# Substitutions in a nanobody against a bacterial DNA repair protein

The target is a bacterial methylated-DNA–[protein]-cysteine S-methyltransferase, a protein that removes methyl damage from DNA.

Target sequence: MKLDKNIKIRPFAEQVYQITKKIKVGQVATYRQIAQAIGKPLAARAVGQVLHNNPFAPQVPCHRVIKSDGRLGGFARGSKKKLSLLRQEGIIIKNNSLDLNKYQAKL

Starting nanobody sequence: QVQLVESGGGLVQAGGSLRLSCAASGYSISTYAMGWYRQAPGKERELVAGIGKGGFFTYYADSVKGRFTISRDNAKNTVYLQMNSLKPEDTAVYYCAALRPGSGGPAYWGQGTQVTVSS

In silico complex, binder last:
Amino acid sequence: MKLDKNIKIRPFAEQVYQITKKIKVGQVATYRQIAQAIGKPLAARAVGQVLHNNPFAPQVPCHRVIKSDGRLGGFARGSKKKLSLLRQEGIIIKNNSLDLNKYQAKL
Amino acid sequence: QVQLVESGGGLVQAGGSLRLSCAASGYSISTYAMGWYRQAPGKERELVAGIGKGGFFTYYADSVKGRFTISRDNAKNTVYLQMNSLKPEDTAVYYCAALRPGSGGPAYWGQGTQVTVSS
Repeated sequence: MKLDKNIKIRPFAEQVYQITKKIKVGQVATYRQIAQAIGKPLAARAVGQVLHNNPFAPQVPCHRVIKSDGRLGGFARGSKKKLSLLRQEGIIIKNNSLDLNKYQAKL
Repeated sequence: QVQLVESGGGLVQAGGSLRLSCAASGYSISTYAMGWYRQAPGKERELVAGIGKGGFFTYYADSVKGRFTISRDNAKNTVYLQMNSLKPEDTAVYYCAALRPGSGGPAYWGQGTQVTVSS
């Protein structure tokens, strides 16, 4: 591939996986945080679509990605599975919501 | 008709190296994320390395980080696993897999190649 100065070809989905991989056990991030971290701040819905089709779950921990209002949102393996995984990781969830101030990772 | 055929396994001394190859036929691997799994006796199959369709994203299990390198050559329709600094605990059958999007698990598996690391 030809590069325009230091620009590298980085597929959007793989950029999402790379950032999502950084979210540690006991933490969460928002779809908007991931979009911002890859330099595409308006792409939060596209991040969600990529994570829905994540072929590397749970090693790329898409279950740790939630909405900006603290609600869990959707999950390819069902919302009950997402809730269960987050609770196993020590995250307190009430009414399908969690406290972002407590659990939000820095990306 | 999709087939994945692993090769390059064998017996090696601890500290040695092996390079596994996974040749695909009947389909182009360019449409799949790919993975190497291993299964030691009495244990479940585990993902040890993964690589995205574009070759940008890679994943390594903590037990192999820094020692194993996954790569792909889409023109040769082949995925590789370079295994350096091998340890007896790396002894397992190694499987190449084409990874299905989402929660479906691998779409295609190879037959496996045995890696045995002696101390």

The site combines the target's helix around E14, Y17 and K21 with its loop from N54 to V60. Numbering is sequential along each chain, not an antibody scheme. All structures and binding effects here are computed, not measured.

Each step alters the binder's baseline, the best design so far.

## Step 1

Do G52F, K53H and F56L improve or spoil binding? In CDR2, G52 grazes target E14 and F56. Binder K53 and F56 hydrogen-bond to E14 through backbone, and the latter also contacts target R10 and Q15.

Prediction: They spoil it, so the baseline stays. F52 gains contacts, including target Y17, but the bonds from binder positions 53 and 54 to E14 vanish. Added bulk may displace the loop.

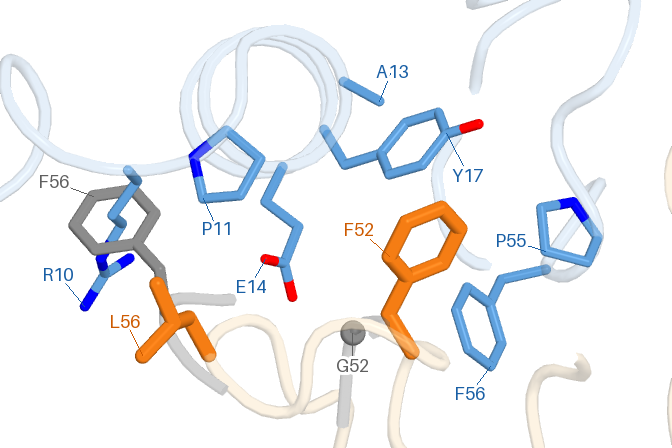
F56L and G52F near target R10, E14 and Y17, with old side chains gray, new ones orange and target residues blue. Dashes in these pictures mark polar contacts in a single prediction; the description keeps to bonds found in a majority of the models.

## Step 2

How does affinity change with Y59W? This CDR2 tyrosine rests against target Q59.

Prediction: Affinity rises, and Y59W joins the baseline. Tryptophan keeps the same partner, perhaps covering it better with its broader ring.

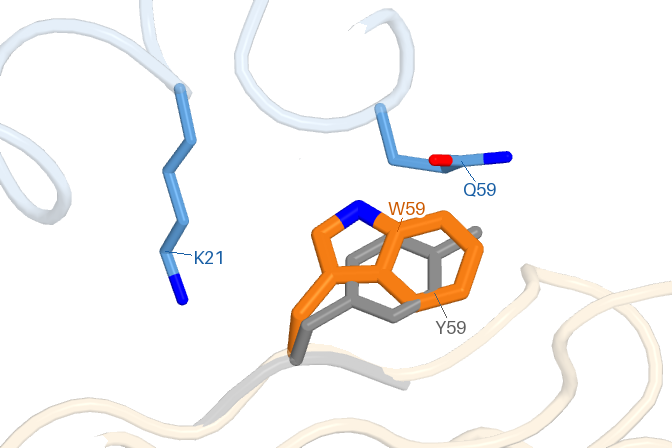
Y59W with target K21 and Q59.

## Step 3

Does L99R make a stronger or weaker binder? L99, in CDR3, lies against target F56.

Prediction: Weaker, and it is discarded. Arginine keeps that contact and hydrogen-bonds to the target's P55 backbone, but burying a charge beside nonpolar rings probably costs more.

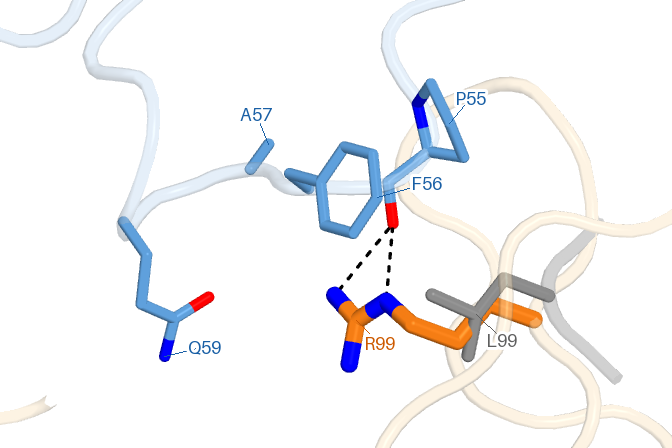
L99R with target P55 and F56.

## Step 4

Do R100S and S103Y, both in CDR3, gain or lose affinity? R100 only brushes target P55, while S103 contacts target R77.

Prediction: Neither, so the baseline stays. Y103 reaches target A57, P58 and K81, but binder G102 loses its bond to target N53 and binder F56 shifts. Gains and losses may cancel.

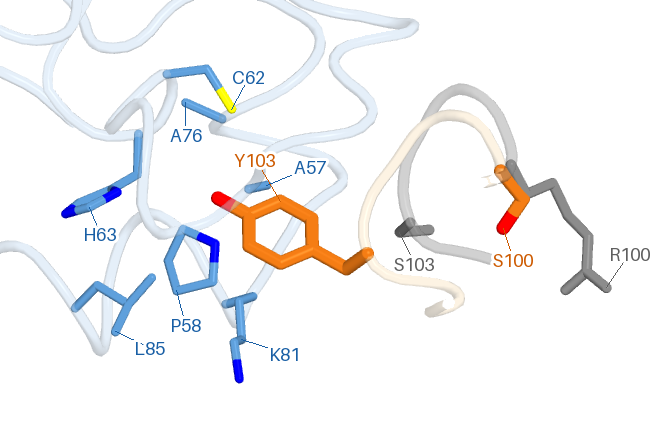
S103Y and R100S with target A57, P58 and K81.

## Step 5

What is expected of G54R, F57W and L99G? Binder G54 and F57 make backbone bonds to target E14. F57 nestles among target Y17, Q18, K21, F56 and V60, and L99 also meets target F56.

Prediction: Greatly diminished binding, and none is kept. No reliable pose emerges. Crowding in CDR2 or loss of the leucine could be responsible.

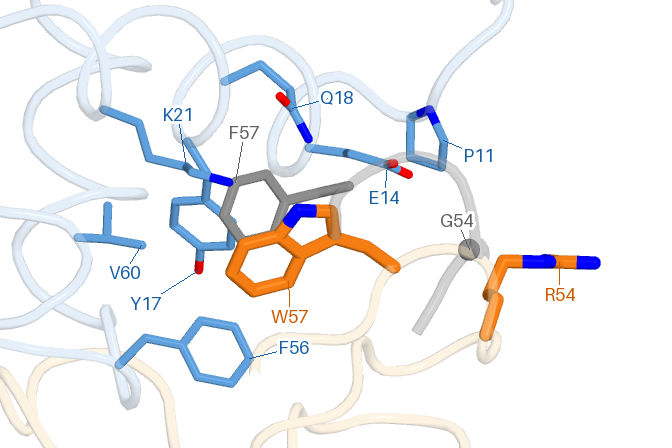
F57W and G54R with target E14, Y17 and F56.

## Step 6

Do G54S, F56I and S103G help or hurt binding? Binder G54 and F56 bond to target E14, F56 also covers R10 and Q15, and S103 meets target R77.

Prediction: They hurt it badly and are dropped. S54 bonds to target E14 and G103 to target N54, but I56 retains only R10. Losing the aromatic ring is a plausible cause.

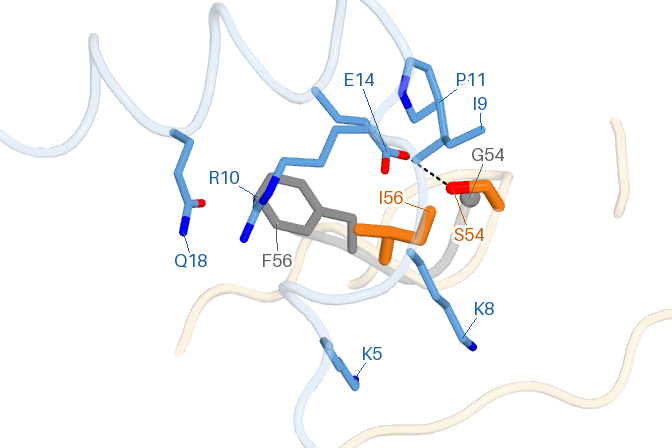
F56I and G54S with target R10, P11 and E14.

## Step 7

What does R100S alone do to affinity? The arginine scarcely reaches target P55.

Prediction: Affinity holds steady, as does the baseline. Serine is equally peripheral, suggesting that this side chain contributes little.

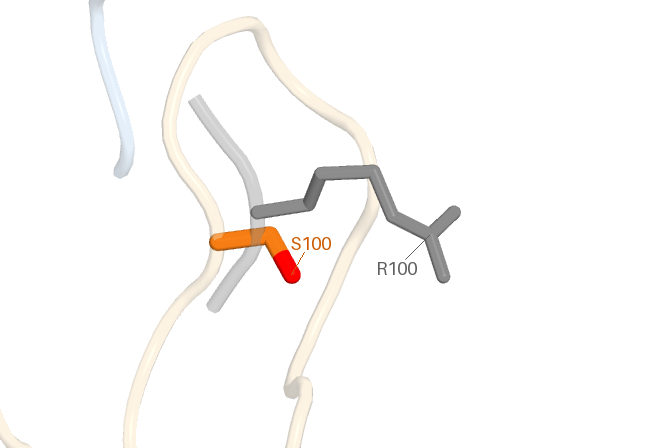
R100S, with no target residue close enough to draw.

## Step 8

Would A33T with G52L bind more strongly or weakly? A33, in CDR1, sits against target P55 and F56, and G52 skims target E14 and F56.

Prediction: Much more weakly, so both are discarded. T33 keeps its partners and L52 adds some, but binder K53 and G54 lose their E14 bonds. As in step 1, filling position 52 may pry the loop away.

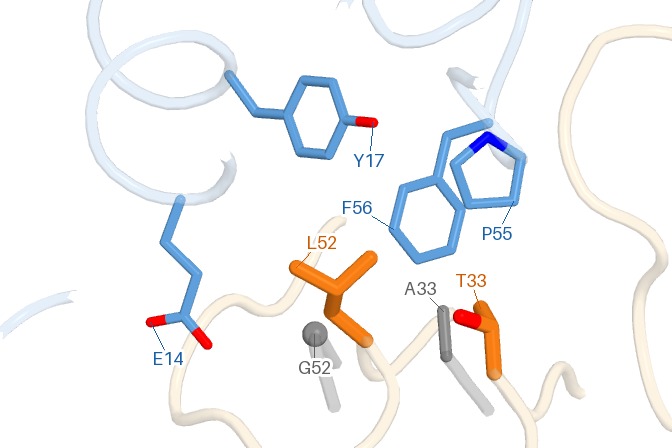
G52L and A33T with target E14, Y17, P55 and F56.

## Step 9

Does A33E gain or lose affinity? The alanine's methyl group touches target P55 and F56.

Prediction: It loses heavily and is dropped. The complex has no dependable pose, probably because a long, charged side chain suits this tight, nonpolar spot poorly.

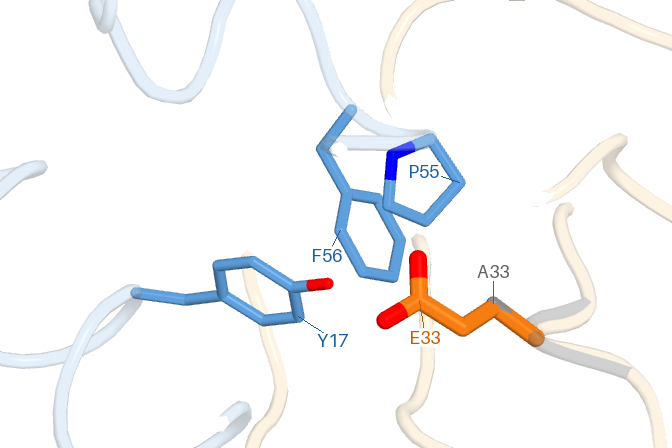
A33E laid onto the earlier design's pose, with target Y17, P55 and F56.

## Step 10

What outcome is expected for G52R with G102S? G52 lies lightly against target E14 and F56, while G102 pairs backbone to backbone with target N53 and N54.

Prediction: Sharply reduced binding, and neither is kept. No convincing pose forms. Either glycine may supply needed space or flexibility.

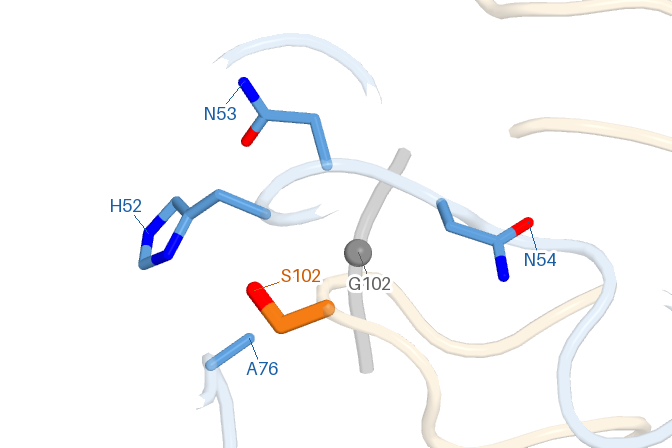
G102S with target N53 and N54.

## Step 11

Do G55F, F56S and S103G improve or spoil binding? Binder G55 and F56 make backbone bonds to target E14, F56 also lies along R10 and Q15, and S103 touches target R77.

Prediction: They spoil it severely, so the baseline stays. F55 loses its bond, and S56 keeps its bond but none of the packing. G103's new bond to target N54 apparently cannot compensate.

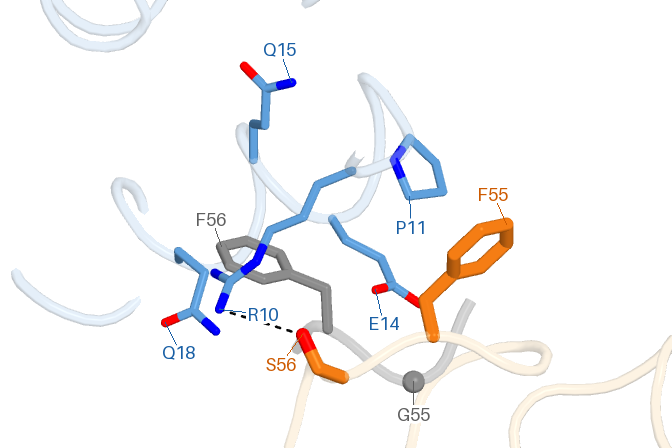
F56S and G55F with target R10, E14 and Q15.

## Step 12

How does affinity respond to G52R, F57Y and S103D? G52 grazes target E14 and F56, F57 fills the pocket by target Y17, and S103 meets target R77.

Prediction: Affinity falls steeply, and all are dropped. Without a reliable pose, contacts cannot show which substitution is responsible.

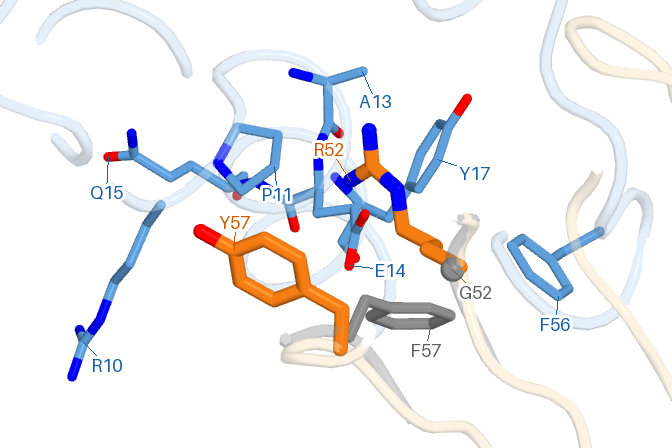
F57Y and G52R laid onto the earlier design's pose, with target E14, Y17 and F56.

## Step 13

Is a binder with F56L, L99I and S103P stronger or weaker? Binder F56 covers target R10, E14 and Q15, L99 touches target F56, and S103 touches target R77.

Prediction: Far weaker, and it is set aside. I99 and P103 still pack, but L56 no longer packs against E14 or Q15, and binder G102 loses its bond to target N54. The smaller side chain at 56 or a proline-stiffened CDR3 could explain this.

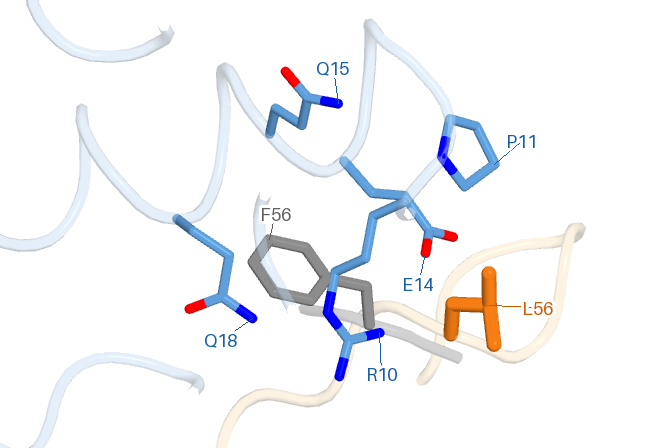
F56L with target R10, P11 and E14.

## Step 14

Does F57Y alone gain or lose affinity? The phenylalanine is surrounded by target E14, Y17, Q18, K21, F56 and V60.

Prediction: It loses a great deal and is discarded. An added hydroxyl leaves no credible pose, suggesting a pocket with no spare room. This could also account for step 12.

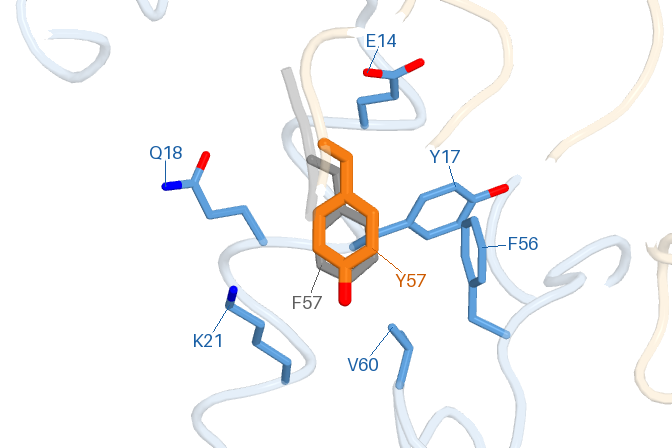
F57Y with target Y17, K21, F56 and V60.

## Step 15

What is expected from F56W, R100S and S103Y? Binder F56 contacts target R10, E14 and Q15, R100 brushes target P55, and S103 meets target R77.

Prediction: Improved binding, and all three enter the baseline. W56 keeps the old contacts and extends to target Q18, while Y103 meets target A57, P58 and F75. Since the other two substitutions were neutral in step 4, the larger ring probably makes the difference in this combination.

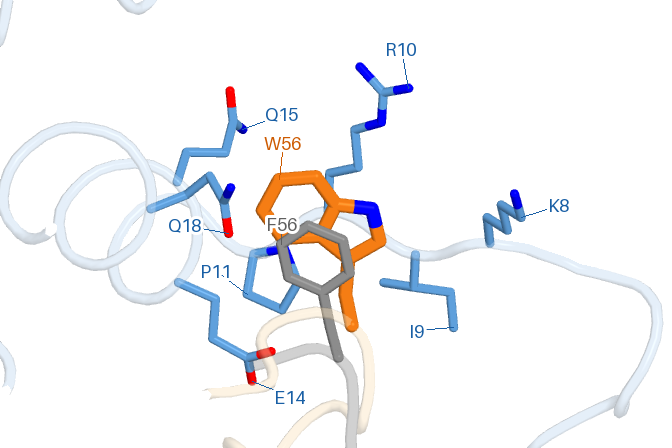
F56W with target R10, E14, Q15 and Q18.

## Step 16

Do G54S and T58L help or hurt binding? These CDR2 residues make backbone bonds to target E14 and K21, respectively.

Prediction: They help, and both join the baseline. Both bonds persist, while S54 adds a side-chain bond to E14 and touches target P11. Serine's small hydroxyl may suit the glutamate, but its share cannot be separated from leucine's, and G54S also appeared in step 6's losing combination.

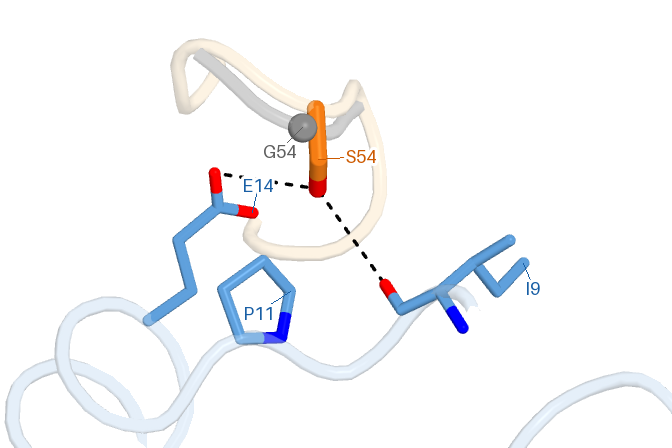
G54S with target I9, P11 and E14.

## Step 17

What happens to affinity with A33L, S54M and W56K? A33 touches target P55 and F56, S54 bonds to target E14, and W56 spans target I9, R10, E14, Q15 and Q18.

Prediction: Affinity plunges, so the baseline stays. No trustworthy pose remains. Crowding at 33, or loss of the hydroxyl or the ring, could each contribute.

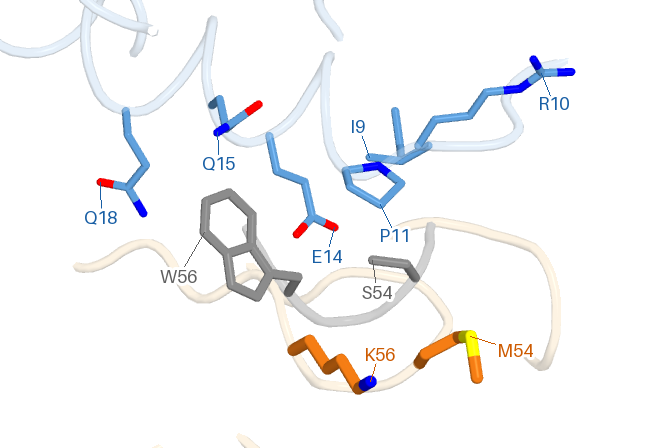
W56K and S54M with target R10, E14 and Q18.

## Step 18

Would S54L, W59T and Y103Q strengthen or weaken binding? S54 bonds to target E14, W59 rests on target Q59, and Y103 contacts target A57, P58, K81 and L85.

Prediction: They weaken it greatly and are dropped. The pose shifts, and although T59 bonds to target K21, binder L54 and W56 lose hold of E14 and Q103 finds no lasting partner. Several supports seem to fail together.

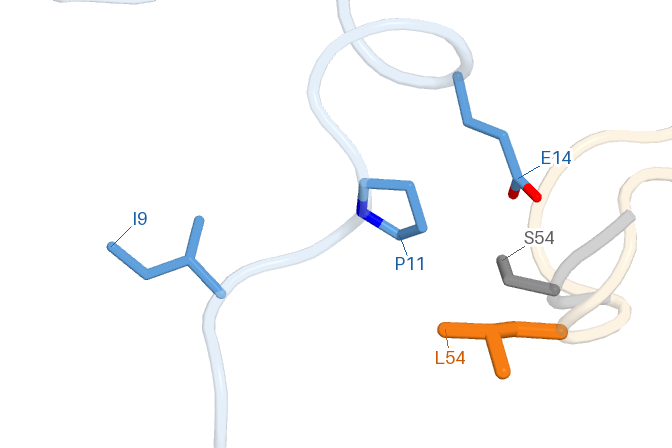
S54L with target I9, P11 and E14.

## The resulting design

The best design is that of step 16, carrying G54S, F56W, T58L, Y59W, R100S and S103Y. Its modelled interface is confident, and it is predicted to bind far better than the start.

Final sequence: QVQLVESGGGLVQAGGSLRLSCAASGYSISTYAMGWYRQAPGKERELVAGIGKSGWFLWYADSVKGRFTISRDNAKNTVYLQMNSLKPEDTAVYYCAALSPGYGGPAYWGQGTQVTVSS

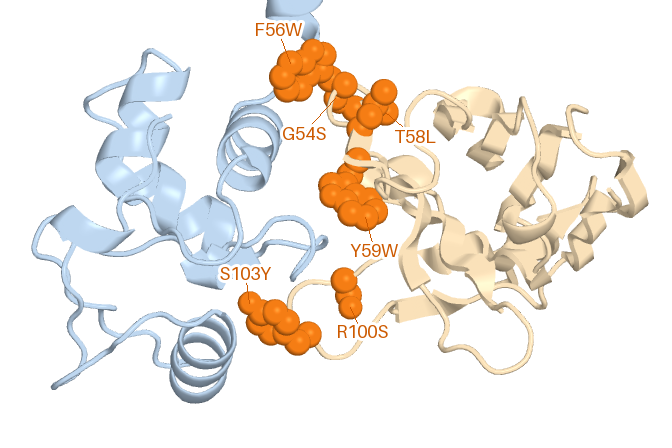
The whole final complex, target pale blue and binder pale orange, with side chains that differ from the start as orange spheres.

## What this target wants

The predictions favor a CDR2 whose backbone wraps target E14, with glycine at binder positions 52 and 55 and a small residue such as serine at 54. Aromatic rings carry much of the packing: tryptophan at 56 along the target helix, phenylalanine at 57 in the pocket by target Y17, and tryptophan at 59 against target Q59.

Against target P55 and F56, they favor compact, nonpolar residues, alanine at binder 33 and leucine at 99. Binder G102 supplies backbone pairing to target N54. Y103 and L58 fit without demonstrated benefits of their own, and position 100 accepts arginine or serine.

The clearest things to avoid, each tested alone, are glutamate at 33, tyrosine at 57 and arginine at 99. Bulk at 52 or 54 and a non-aromatic residue at 56 also consistently accompany weaker predicted binding, though only in combinations.